# Reading a Helical Repeat Surface: A Minibinder Study

How does a small protein hold a surface that is greasy in one place, aromatic in another and charged at its edge? Nonpolar patches favor nonpolar partners, while acidic side chains favor positive ones, and a single helix may have to satisfy both.

The target is a pentatricopeptide repeat-containing protein from Pentapetalae, and the sequence shown may be one domain of it. Proteins of this family are best known for binding RNA.

Target sequence: MGYVERLWNEMSFKGIEPINSTYSTLIDVYSKGGMKQQALCWLGKMNKKEMEPDEVTMGIVVQLYKKVGEFQKANEFFKKWSFNGSLRYDGSQTSSAVGSDSHLSSYTYNTLIETYGKAGQVREASDTFELMLREGIVPTTVNFNTMIDICGNHGRLNQVASLMKKMEEIKCFPNTRTYNILISLHVKYDDIKMAADYFAKMKEASLEPDPVSYHTLLYAYSIRQMDSESEDFIHEMLQNTTIG

The binder is a 75-residue minibinder whose three helices supply most of the interface.

Starting design: DDDDDDDDDDDDEYREKYKKYIKRMAKILKRMLKIVSKSGSGSSSSAISLVSQFLRFYLRFRSNPDAFIRWLRRL

The two are predicted to dock like this:
């Protein structure tokens, strides 16, 4: 930490202007070191200079705001720079920071979507996902899982169905985590039949259920006194079929 | 109506769900152990691992009802 401050003072003394990587490195180091107030101080300095963030800086700043619980500030920071076109690809434009990509990655979009979801801002999460699609960034299974979890936990089951249909359309295949989210969601909303249907679909896709999947569905059967289904399910999970 | 009363008293709702969990999951664990003890197959190590994970869930929630409530809220 003292080394970082000395480096900064030396650059300023020599008249060298900090760039995106300078701010993002300082913010990241202080944030990971647990010195959140110092990280916010450096973010404030970056903001006063109206410095256009690159993708790395955007991710670090949004993660810092997420760590300190300032979800609205994360939203405002993202909107200021992404909707004003600074992070959008515009061909040969040179306004981007040195070494930055003009498009955000699916990873950075996921961080933003998660941040909106934790703030309860489901519409903003959805808008960010749609922006990702409009920018030509192909969503990964992780992006879909994040959106399905957010929408489902806020009771938006029609949106969950639309996301699942979109996954199929673009040939983005559900994984075990996708099905675990869907199973847990439908248990939460007392749709045990649909939770069981998703478990069956996971097996049909040759995905191996994990202990969380089994525990969640057995809990649901137990609470609803579905003893026949529970017994069949226990036998299935413990007594594998004998064919090779 | 009874469902509305349960919704208006979250502590009672979670307490009732917890009681059902402890009672019914103990029955399920006993059933799992019977099935595994009768199996001498090569799948016994993976089946034993699953039963051990269920036992770990059960014991954690039995000793710590707040952990069960946190798990249930994250469903």
């Amino acid at each position: 930490m003292g080394y970082v401050e000395r480096l900064w003072n030396e650059m300023s003394f020599k008249g060298i202007e900090p760039i995106n990587s300078t701010y993002s490195t300082l913010i990241d180091v202080y944030s990971k070191g647990g010195m959140k107030q110092q990280a916010l101080c450096w973010l404030g300095k970056m903001n006063k200079k109206e410095m256009e963030p690159d993708e790395v800086t955007m991710g670090i700043v949004v993660q810092l705001y997420k760590k300190v619980g300032e979800f609205q500030k994360a939203n405002e920071f993202f909107k200021k720079w992404s909707f004003n076109g600074s992070l959008r690809y515009d061909g040969s434009q040179t306004s981007s920071a040195v070494g930055s990509d003009s498009h955000l990655s699916s990873y950075t979009y996921n961080t933003l979507i998660e941040t909106y979801g934790k703030a309860g801002q489901v519409r903003e999460a959805s808008d960010t996902f749609e922006l990702m699609l409009r920018e030509g960034i192909v969503p990964t299974t992780v992006n879909f899982n994040t959106m399905i979890d957010i929408c489902g936990n806020h009771g938006r089951l029609n949106q969950v169905a639309s996301l699942m249909k979109k996954m199929e359309e673009i040939k983005c295949f559900p994984n075990t985590r996708t099905y675990n989210i869907l199973i847990s969601l439908h248990v939460k909303y007392d749709d045990i039949k649909m939770a069981a249907d998703y478990f069956a679909k996971m097996k049909e896709a040759s995905l191996e259920p994990d202990p969380v999947s089994y525990h969640t569905l057995l809990y649901a059967y137990s609470i609803r006194q579905m003893d026949s289904e529970s017994e069949d399910f226990i036998h299935e999970m413990l007594q594998n079929t004998t064919i090779g | 109506d009874d469902d509305d009363d349960d919704d208006d008293d979250d502590d009672d709702e979670y307490r009732e769900k917890y009681k059902k969990y402890i009672k019914r999951m103990a029955k399920i664990l006993k059933r799992m152990l019977k099935i595994v003890s009768k199996s001498g197959s090569g799948s016994s190590s993976s089946a034993i691992s699953l039963v051990s994970q269920f036992l770990r869930f059960y014991l954690r929630f039995r000793s710590n009802p707040d952990a069960f409530i946190r798990w249930l809220r994250r469903l």

The site includes the target's Pro211, His215, Leu218, Tyr219, Met237 and Leu238, with acidic Asp227 and Glu231 nearby. Structures and outcomes here are all computed, not measured: a structure prediction model scores each interface, and each effect on binding is inferred from that. The starting design is the first reference.

## 1. Positions 20, 21 and 28

**Problem.** Helix 1 of the binder takes three mutations together: lysine 20 to leucine, tyrosine 21 to phenylalanine and isoleucine 28 to lysine. How does the design fare?

**Solution.** Predicted affinity falls sharply, and the reference stays. In the reference, Lys20 touches the target's Ile223, Tyr21 hydrogen-bonds to His215 and packs against it and Tyr219, and Ile28 sits against Leu218 and Ile234. The variant has no reliable predicted placement, so its new contacts cannot be read. Lys28 probably brings charge to a nonpolar spot, but the three effects are not separated.

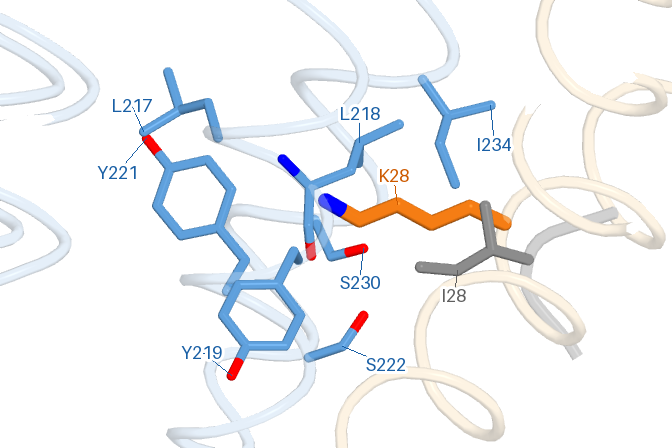
Isoleucine 28 to lysine, laid onto the earlier design's pose, with the old side chain gray, the new one orange and target residues including Leu218, Ser222 and Ile234 blue. Only one of the repeated predictions is pictured each time, with dashes for its possible hydrogen bonds; the description keeps to bonds found in a majority of the models.

## 2. Position 53

**Problem.** On helix 2, the mutation is glutamine 53 to glutamate. Does the added negative charge matter?

**Solution.** It is predicted to be tolerated, with binding about the same, and the reference is kept. Both side chains pack against the target's Pro211. Proline carries no charge, which may be why the swap counts for little.

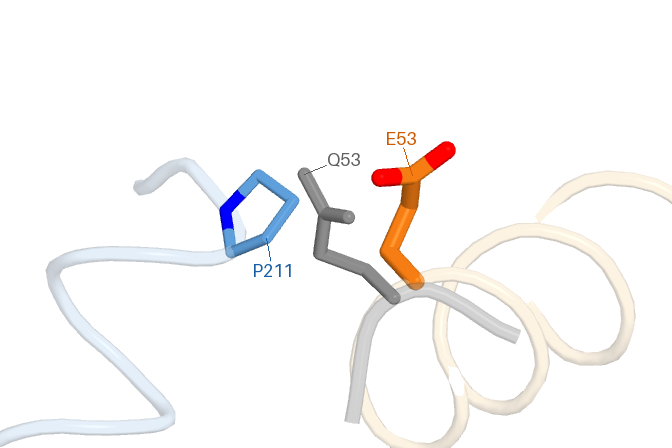
Glutamine 53 to glutamate, beside the target's Pro211.

## 3. Position 17

**Problem.** Near the start of helix 1, the mutation is lysine 17 to leucine. What does a nonpolar side chain do here?

**Solution.** The design is predicted to bind better and becomes the new reference. Before and after, residue 17 makes only light contact with the target's Tyr219 and Ile223, so the contact list hardly explains the gain. A plausible reason is that leucine suits nonpolar Ile223 better than charged lysine does.

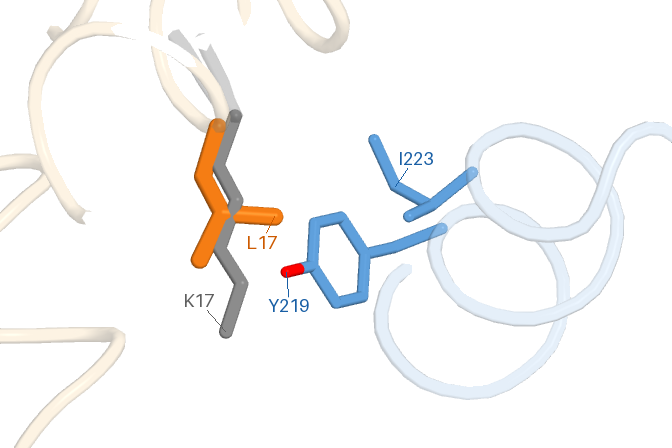
Lysine 17 to leucine, with the target's Tyr219 and Ile223.

## 4. Position 71

**Problem.** On helix 3, the mutation is tryptophan 71 to isoleucine. Can a branched aliphatic side chain replace the aromatic one?

**Solution.** By the model, this design is far less likely to bind, and the reference is unchanged. Trp71 packs against the target's His215 and Tyr219; with Ile71, no dependable pose emerges. The likely loss is aromatic character beside two ringed target residues.

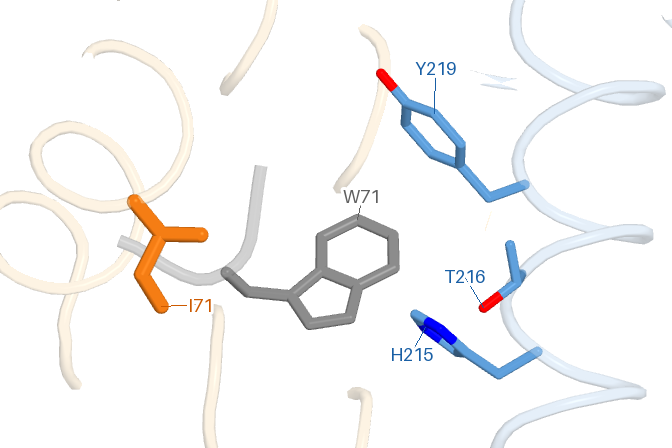
Tryptophan 71 to isoleucine, laid onto the earlier design's pose, with the target's His215, Thr216 and Tyr219.

## 5. Position 25

**Problem.** Back on helix 1, the mutation is methionine 25 to leucine. Are these two nonpolar side chains interchangeable?

**Solution.** The mutation is predicted to diminish binding, so the reference holds. Met25 lightly touches the target's His215, Tyr219 and Ser222, while Leu25 keeps only the touch on His215. Other binder residues gain contacts: Leu17 with Ile223, Tyr21 with Ser222 and Arg31 with Ile234. These do not compensate in the prediction; methionine's longer side chain may simply reach more of the surface.

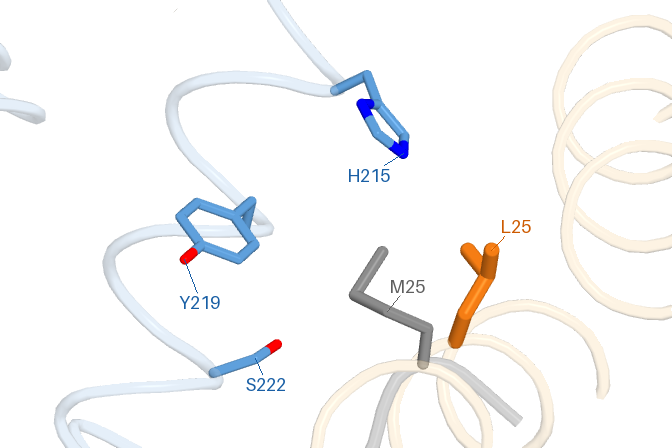
Methionine 25 to leucine, with the target's His215, Tyr219 and Ser222.

## 6. Position 75

**Problem.** At the binder's last residue, in a loop, the mutation is leucine 75 to valine. What does a slightly smaller side chain do?

**Solution.** Predicted affinity falls, and the reference remains. Leu75 packs against the target's Ser184, whereas Val75 packs against Ser184, Val187 and Tyr219. The variant thus shows more contacts yet scores worse, and the contacts do not explain why.

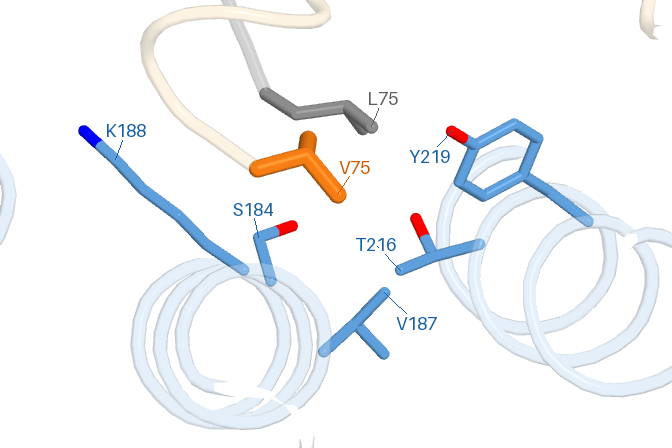
Leucine 75 to valine, with target residues including Ser184, Val187 and Tyr219.

## 7. Positions 31, 57 and 61

**Problem.** Three mutations arrive together: arginine 31 to glutamate on helix 1, with phenylalanine 57 to asparagine and phenylalanine 61 to leucine on helix 2. What is their joint effect?

**Solution.** The combination is predicted to be severely damaging, and it is not carried forward. In the reference, Arg31 forms a salt bridge with the target's Glu231 and a hydrogen bond to His235. Phe57 packs against Pro211, Val212 and His215, and Phe61 lightly touches His215. The variant's pose is too uncertain to read. Glu31 would place negative charge near negative Glu231, a likely contributor, though its share is unknown.

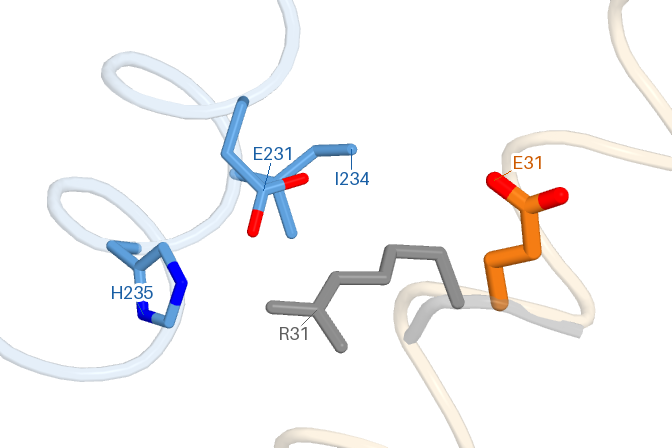
Arginine 31 to glutamate, laid onto the earlier design's pose, with the target's Glu231, Ile234 and His235.

## 8. Position 72

**Problem.** On helix 3, the mutation is leucine 72 to methionine. Is this conservative change harmless?

**Solution.** The model expects much weaker binding, and the reference stands. Leu72 packs against the target's Tyr219, and the variant has no trustworthy pose. Both side chains are nonpolar, so polarity cannot account for the drop, and the contacts leave its size unexplained.

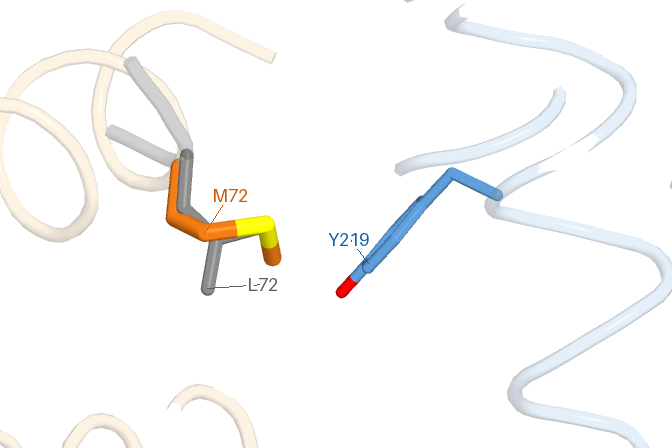
Leucine 72 to methionine, with the target's Tyr219.

## 9. Positions 47, 50 and 72

**Problem.** Alanine 47 to aspartate and leucine 50 to alanine, both on helix 2, join leucine 72 to isoleucine on helix 3. How does the trio score?

**Solution.** It is predicted to bind far worse, leaving the reference in place. In the reference, Ala47 packs against the target's Leu238, Leu50 against Pro211, Tyr214 and Met237, and Leu72 against Tyr219. The new arrangement is unresolved. Asp47 probably puts charge against a nonpolar leucine, but no single mutation can be blamed.

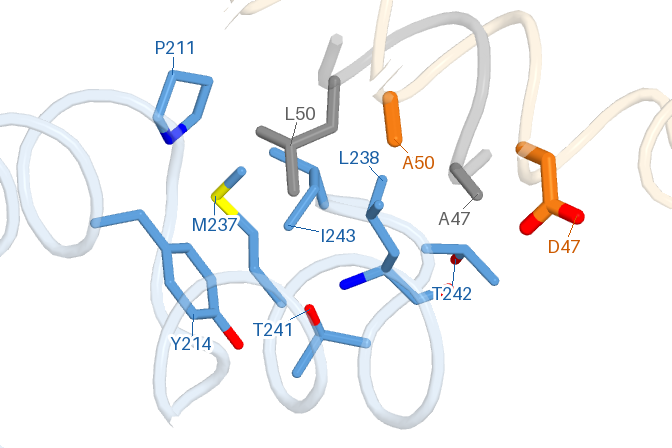
Leucine 50 to alanine and alanine 47 to aspartate, with target residues including Pro211, Tyr214, Met237 and Leu238.

## 10. Positions 24, 28 and 32

**Problem.** Helix 1 changes at three places: arginine 24 to threonine, isoleucine 28 to tryptophan and methionine 32 to aspartate. Does the helix still suit the target?

**Solution.** Apparently not: predicted affinity drops steeply, and the reference is retained. There, Arg24's side chain hydrogen-bonds to the backbone of the target's Ser222 and forms a salt bridge with Asp227. Ile28 packs against Leu218 and Ile234, and Met32 against Met237 and Leu238. The variant's contacts cannot be trusted. Asp32 likely sets a charge against nonpolar residues, but the effects remain entangled.

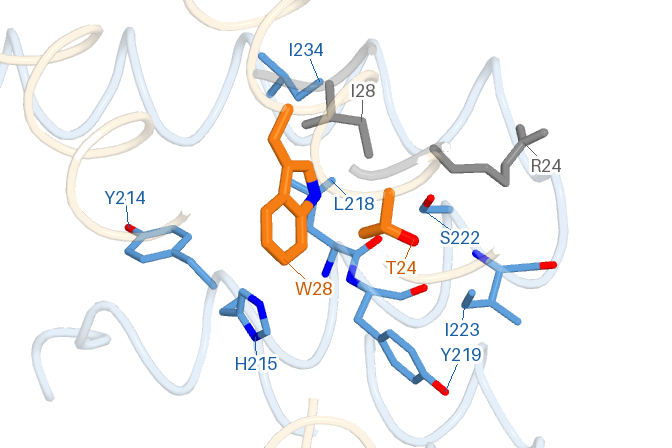
Arginine 24 to threonine and isoleucine 28 to tryptophan, laid onto the earlier design's pose, with target residues including Leu218, Ser222 and Ile234.

## 11. Positions 24, 31 and 44

**Problem.** Arginine 24 to tyrosine and arginine 31 to lysine, on helix 1, accompany serine 44 to arginine in a loop. What happens?

**Solution.** The set is predicted to be damaging, though not among the steepest falls, and the reference persists. The contacts at stake are Arg24's with the target's Ser222, Gln225 and Asp227, Arg31's with Glu231 and His235, and Ser44's light touch on Thr241 and Thr242. The new pose is uncertain. Lys31 keeps the positive charge, so charge loss there is not the reason; the contacts do not settle what is.

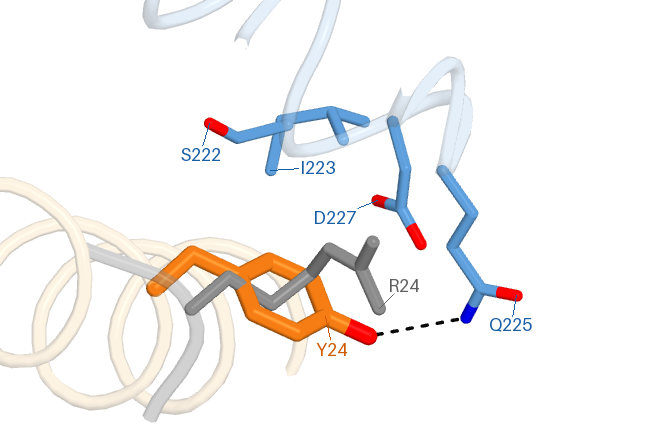
Arginine 24 to tyrosine, with the target's Ser222, Ile223, Gln225 and Asp227.

## 12. Positions 21, 24 and 57

**Problem.** Tyrosine 21 to arginine and arginine 24 to glutamine, on helix 1, come with phenylalanine 57 to tyrosine on helix 2. Is the interface kept?

**Solution.** The design is much less likely to bind, by the model, and the reference does not change. It relies on Tyr21 against the target's His215 and Tyr219, Arg24 at Ser222, Gln225 and Asp227, and Phe57 at Pro211, Val212 and His215. No firm pose replaces these. Exchanging aromatic Tyr21 for a charged residue may hurt, but the trial does not isolate it.

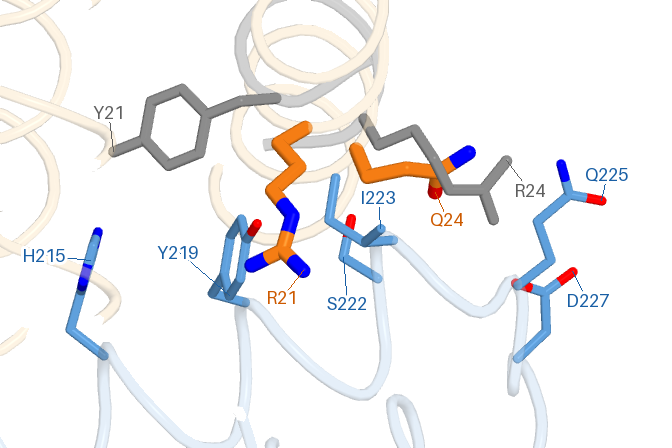
Arginine 24 to glutamine and tyrosine 21 to arginine, laid onto the earlier design's pose, with target residues including His215, Tyr219, Ser222 and Asp227.

## 13. Positions 32, 57 and 68

**Problem.** One mutation falls on each helix: methionine 32 to leucine, phenylalanine 57 to methionine and phenylalanine 68 to tyrosine. Do three mild changes add up to a mild effect?

**Solution.** No, they are predicted to diminish binding greatly, and the reference continues. Met32 packs against the target's Met237 and Leu238, Phe57 against Pro211, Val212 and His215, and Phe68 against Tyr219. The variant's placement is unclear. Since the replacements are chemically similar, the contacts do not reveal which one matters.

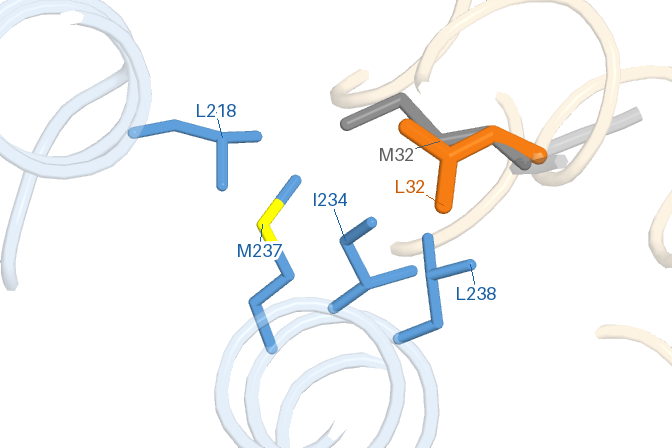
Methionine 32 to leucine, laid onto the earlier design's pose, with the target's Leu218, Ile234, Met237 and Leu238.

## 14. Position 57

**Problem.** On helix 2, the mutation is phenylalanine 57 to lysine, on its own. Can a charged side chain serve here?

**Solution.** It is predicted to be advantageous, and this design becomes the reference. Phe57 packs against the target's Pro211, Val212 and His215; Lys57 keeps only His215. Elsewhere in the binder, Phe54 gains packing on Pro211, and Arg24's side chain hydrogen-bonds to the backbone of Ile223. These gains may offset the lost packing, suggesting that position 57 does not need an aromatic ring.

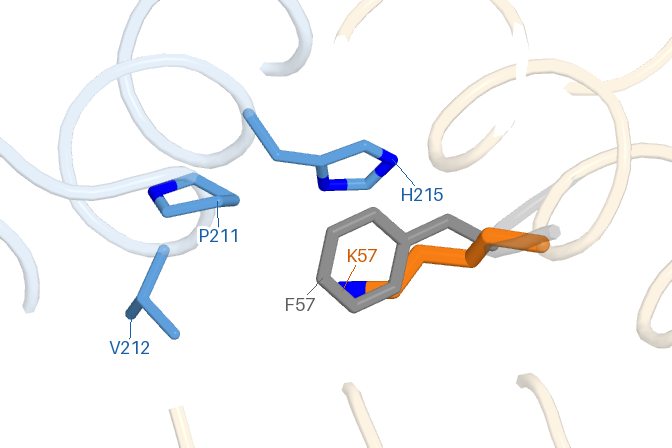
Phenylalanine 57 to lysine, with the target's Pro211, Val212 and His215.

## 15. Position 17

**Problem.** Helix 1 is revisited with leucine 17 to glycine. How much rests on this side chain?

**Solution.** A great deal, it seems: predicted affinity falls heavily, and the reference is untouched. Leu17 packs against the target's Ile223, and the variant yields no dependable pose. Glycine has no side chain to offer that nonpolar residue, which probably contributes.

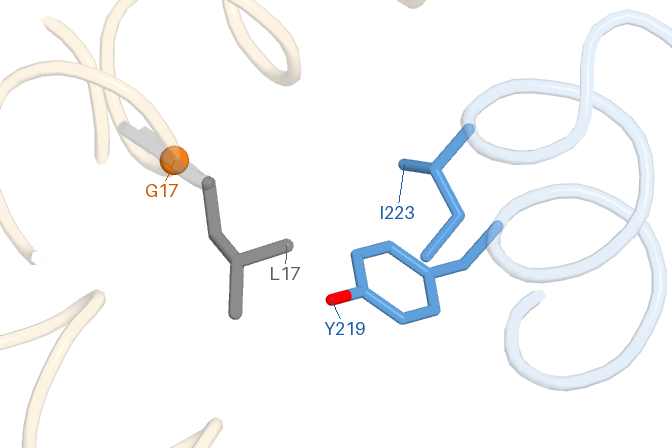
Leucine 17 to glycine, with the target's Tyr219 and Ile223.

## 16. Positions 24, 28 and 71

**Problem.** Arginine 24 to asparagine and isoleucine 28 to phenylalanine, on helix 1, pair with tryptophan 71 to phenylalanine on helix 3. What is the combined result?

**Solution.** The trio is predicted to boost binding, and it becomes the reference. Asn24's side chain hydrogen-bonds to the backbone of the target's Ser222, where Arg24's had bonded to that of Ile223. Phe28 keeps Ile28's contacts with Leu218, Ser222 and Ile234 and adds Tyr221 and Ser230. Phe71 still packs against His215 and Tyr219. Binder Lys27 also gains a salt bridge with Asp227, and Met32 gains packing on Leu218. Phe28's larger nonpolar surface may help, but credit cannot be divided among the three.

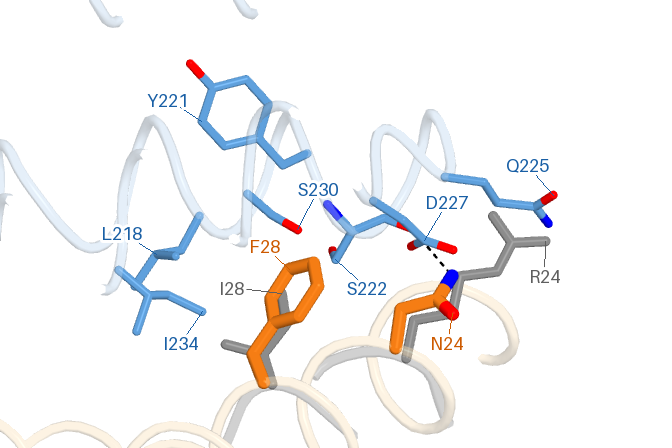
Isoleucine 28 to phenylalanine and arginine 24 to asparagine, with target residues including Leu218, Tyr221, Ser222, Asp227 and Ile234.

## The final design

The last reference is the best design overall, predicted to bind far better than the starting one. It carries Leu17, Asn24, Phe28, Lys57 and Phe71.

Final design: DDDDDDDDDDDDEYRELYKKYIKNMAKFLKRMLKIVSKSGSGSSSSAISLVSQFLRKYLRFRSNPDAFIRFLRRL

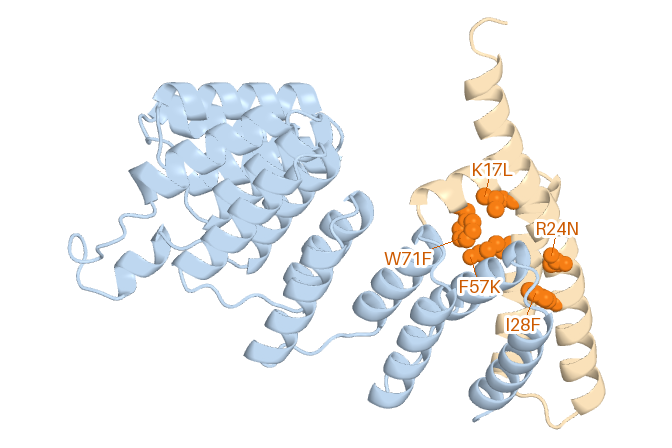
The whole final complex, with the target pale blue, the binder pale orange and the side chains that differ from the start shown as orange spheres.

## What this target wants from a binder

The predictions favor a nonpolar face on helix 1. Leucine at 17 has the clearest support, since both lysine and glycine score worse there. Phenylalanine at 28 sits in the best design beside the target's Leu218 and Ile234, though it was tested only in company, as were the failed lysine and tryptophan. Methionine is favored over leucine at 25. At 32, methionine packs on nonpolar target residues, but neither of its replacements was tested alone.

Around the target's His215 and Tyr219, an aromatic residue at 71 is favored: isoleucine alone scores far worse, while phenylalanine appears in the winning set. Leucine at 72 looks demanding, as even methionine is predicted to be damaging, and leucine at 75 is preferred to valine. Tyr21 makes fitting contacts, but its importance is not isolated.

For charge, keeping Arg31 opposite the target's Glu231 is sensible, though its replacements were always accompanied by others. Position 24 can give up its arginine, at least when Phe28 and Phe71 are present. Position 57 favors lysine over phenylalanine, and position 53 accepts glutamine or glutamate.

What the predictions advise against is trimming the side chain at 17 or removing the aromatic ring at 71. Charge facing the target's nonpolar residues, and negative charge near Glu231, also look risky, though those cases rest on combined mutations.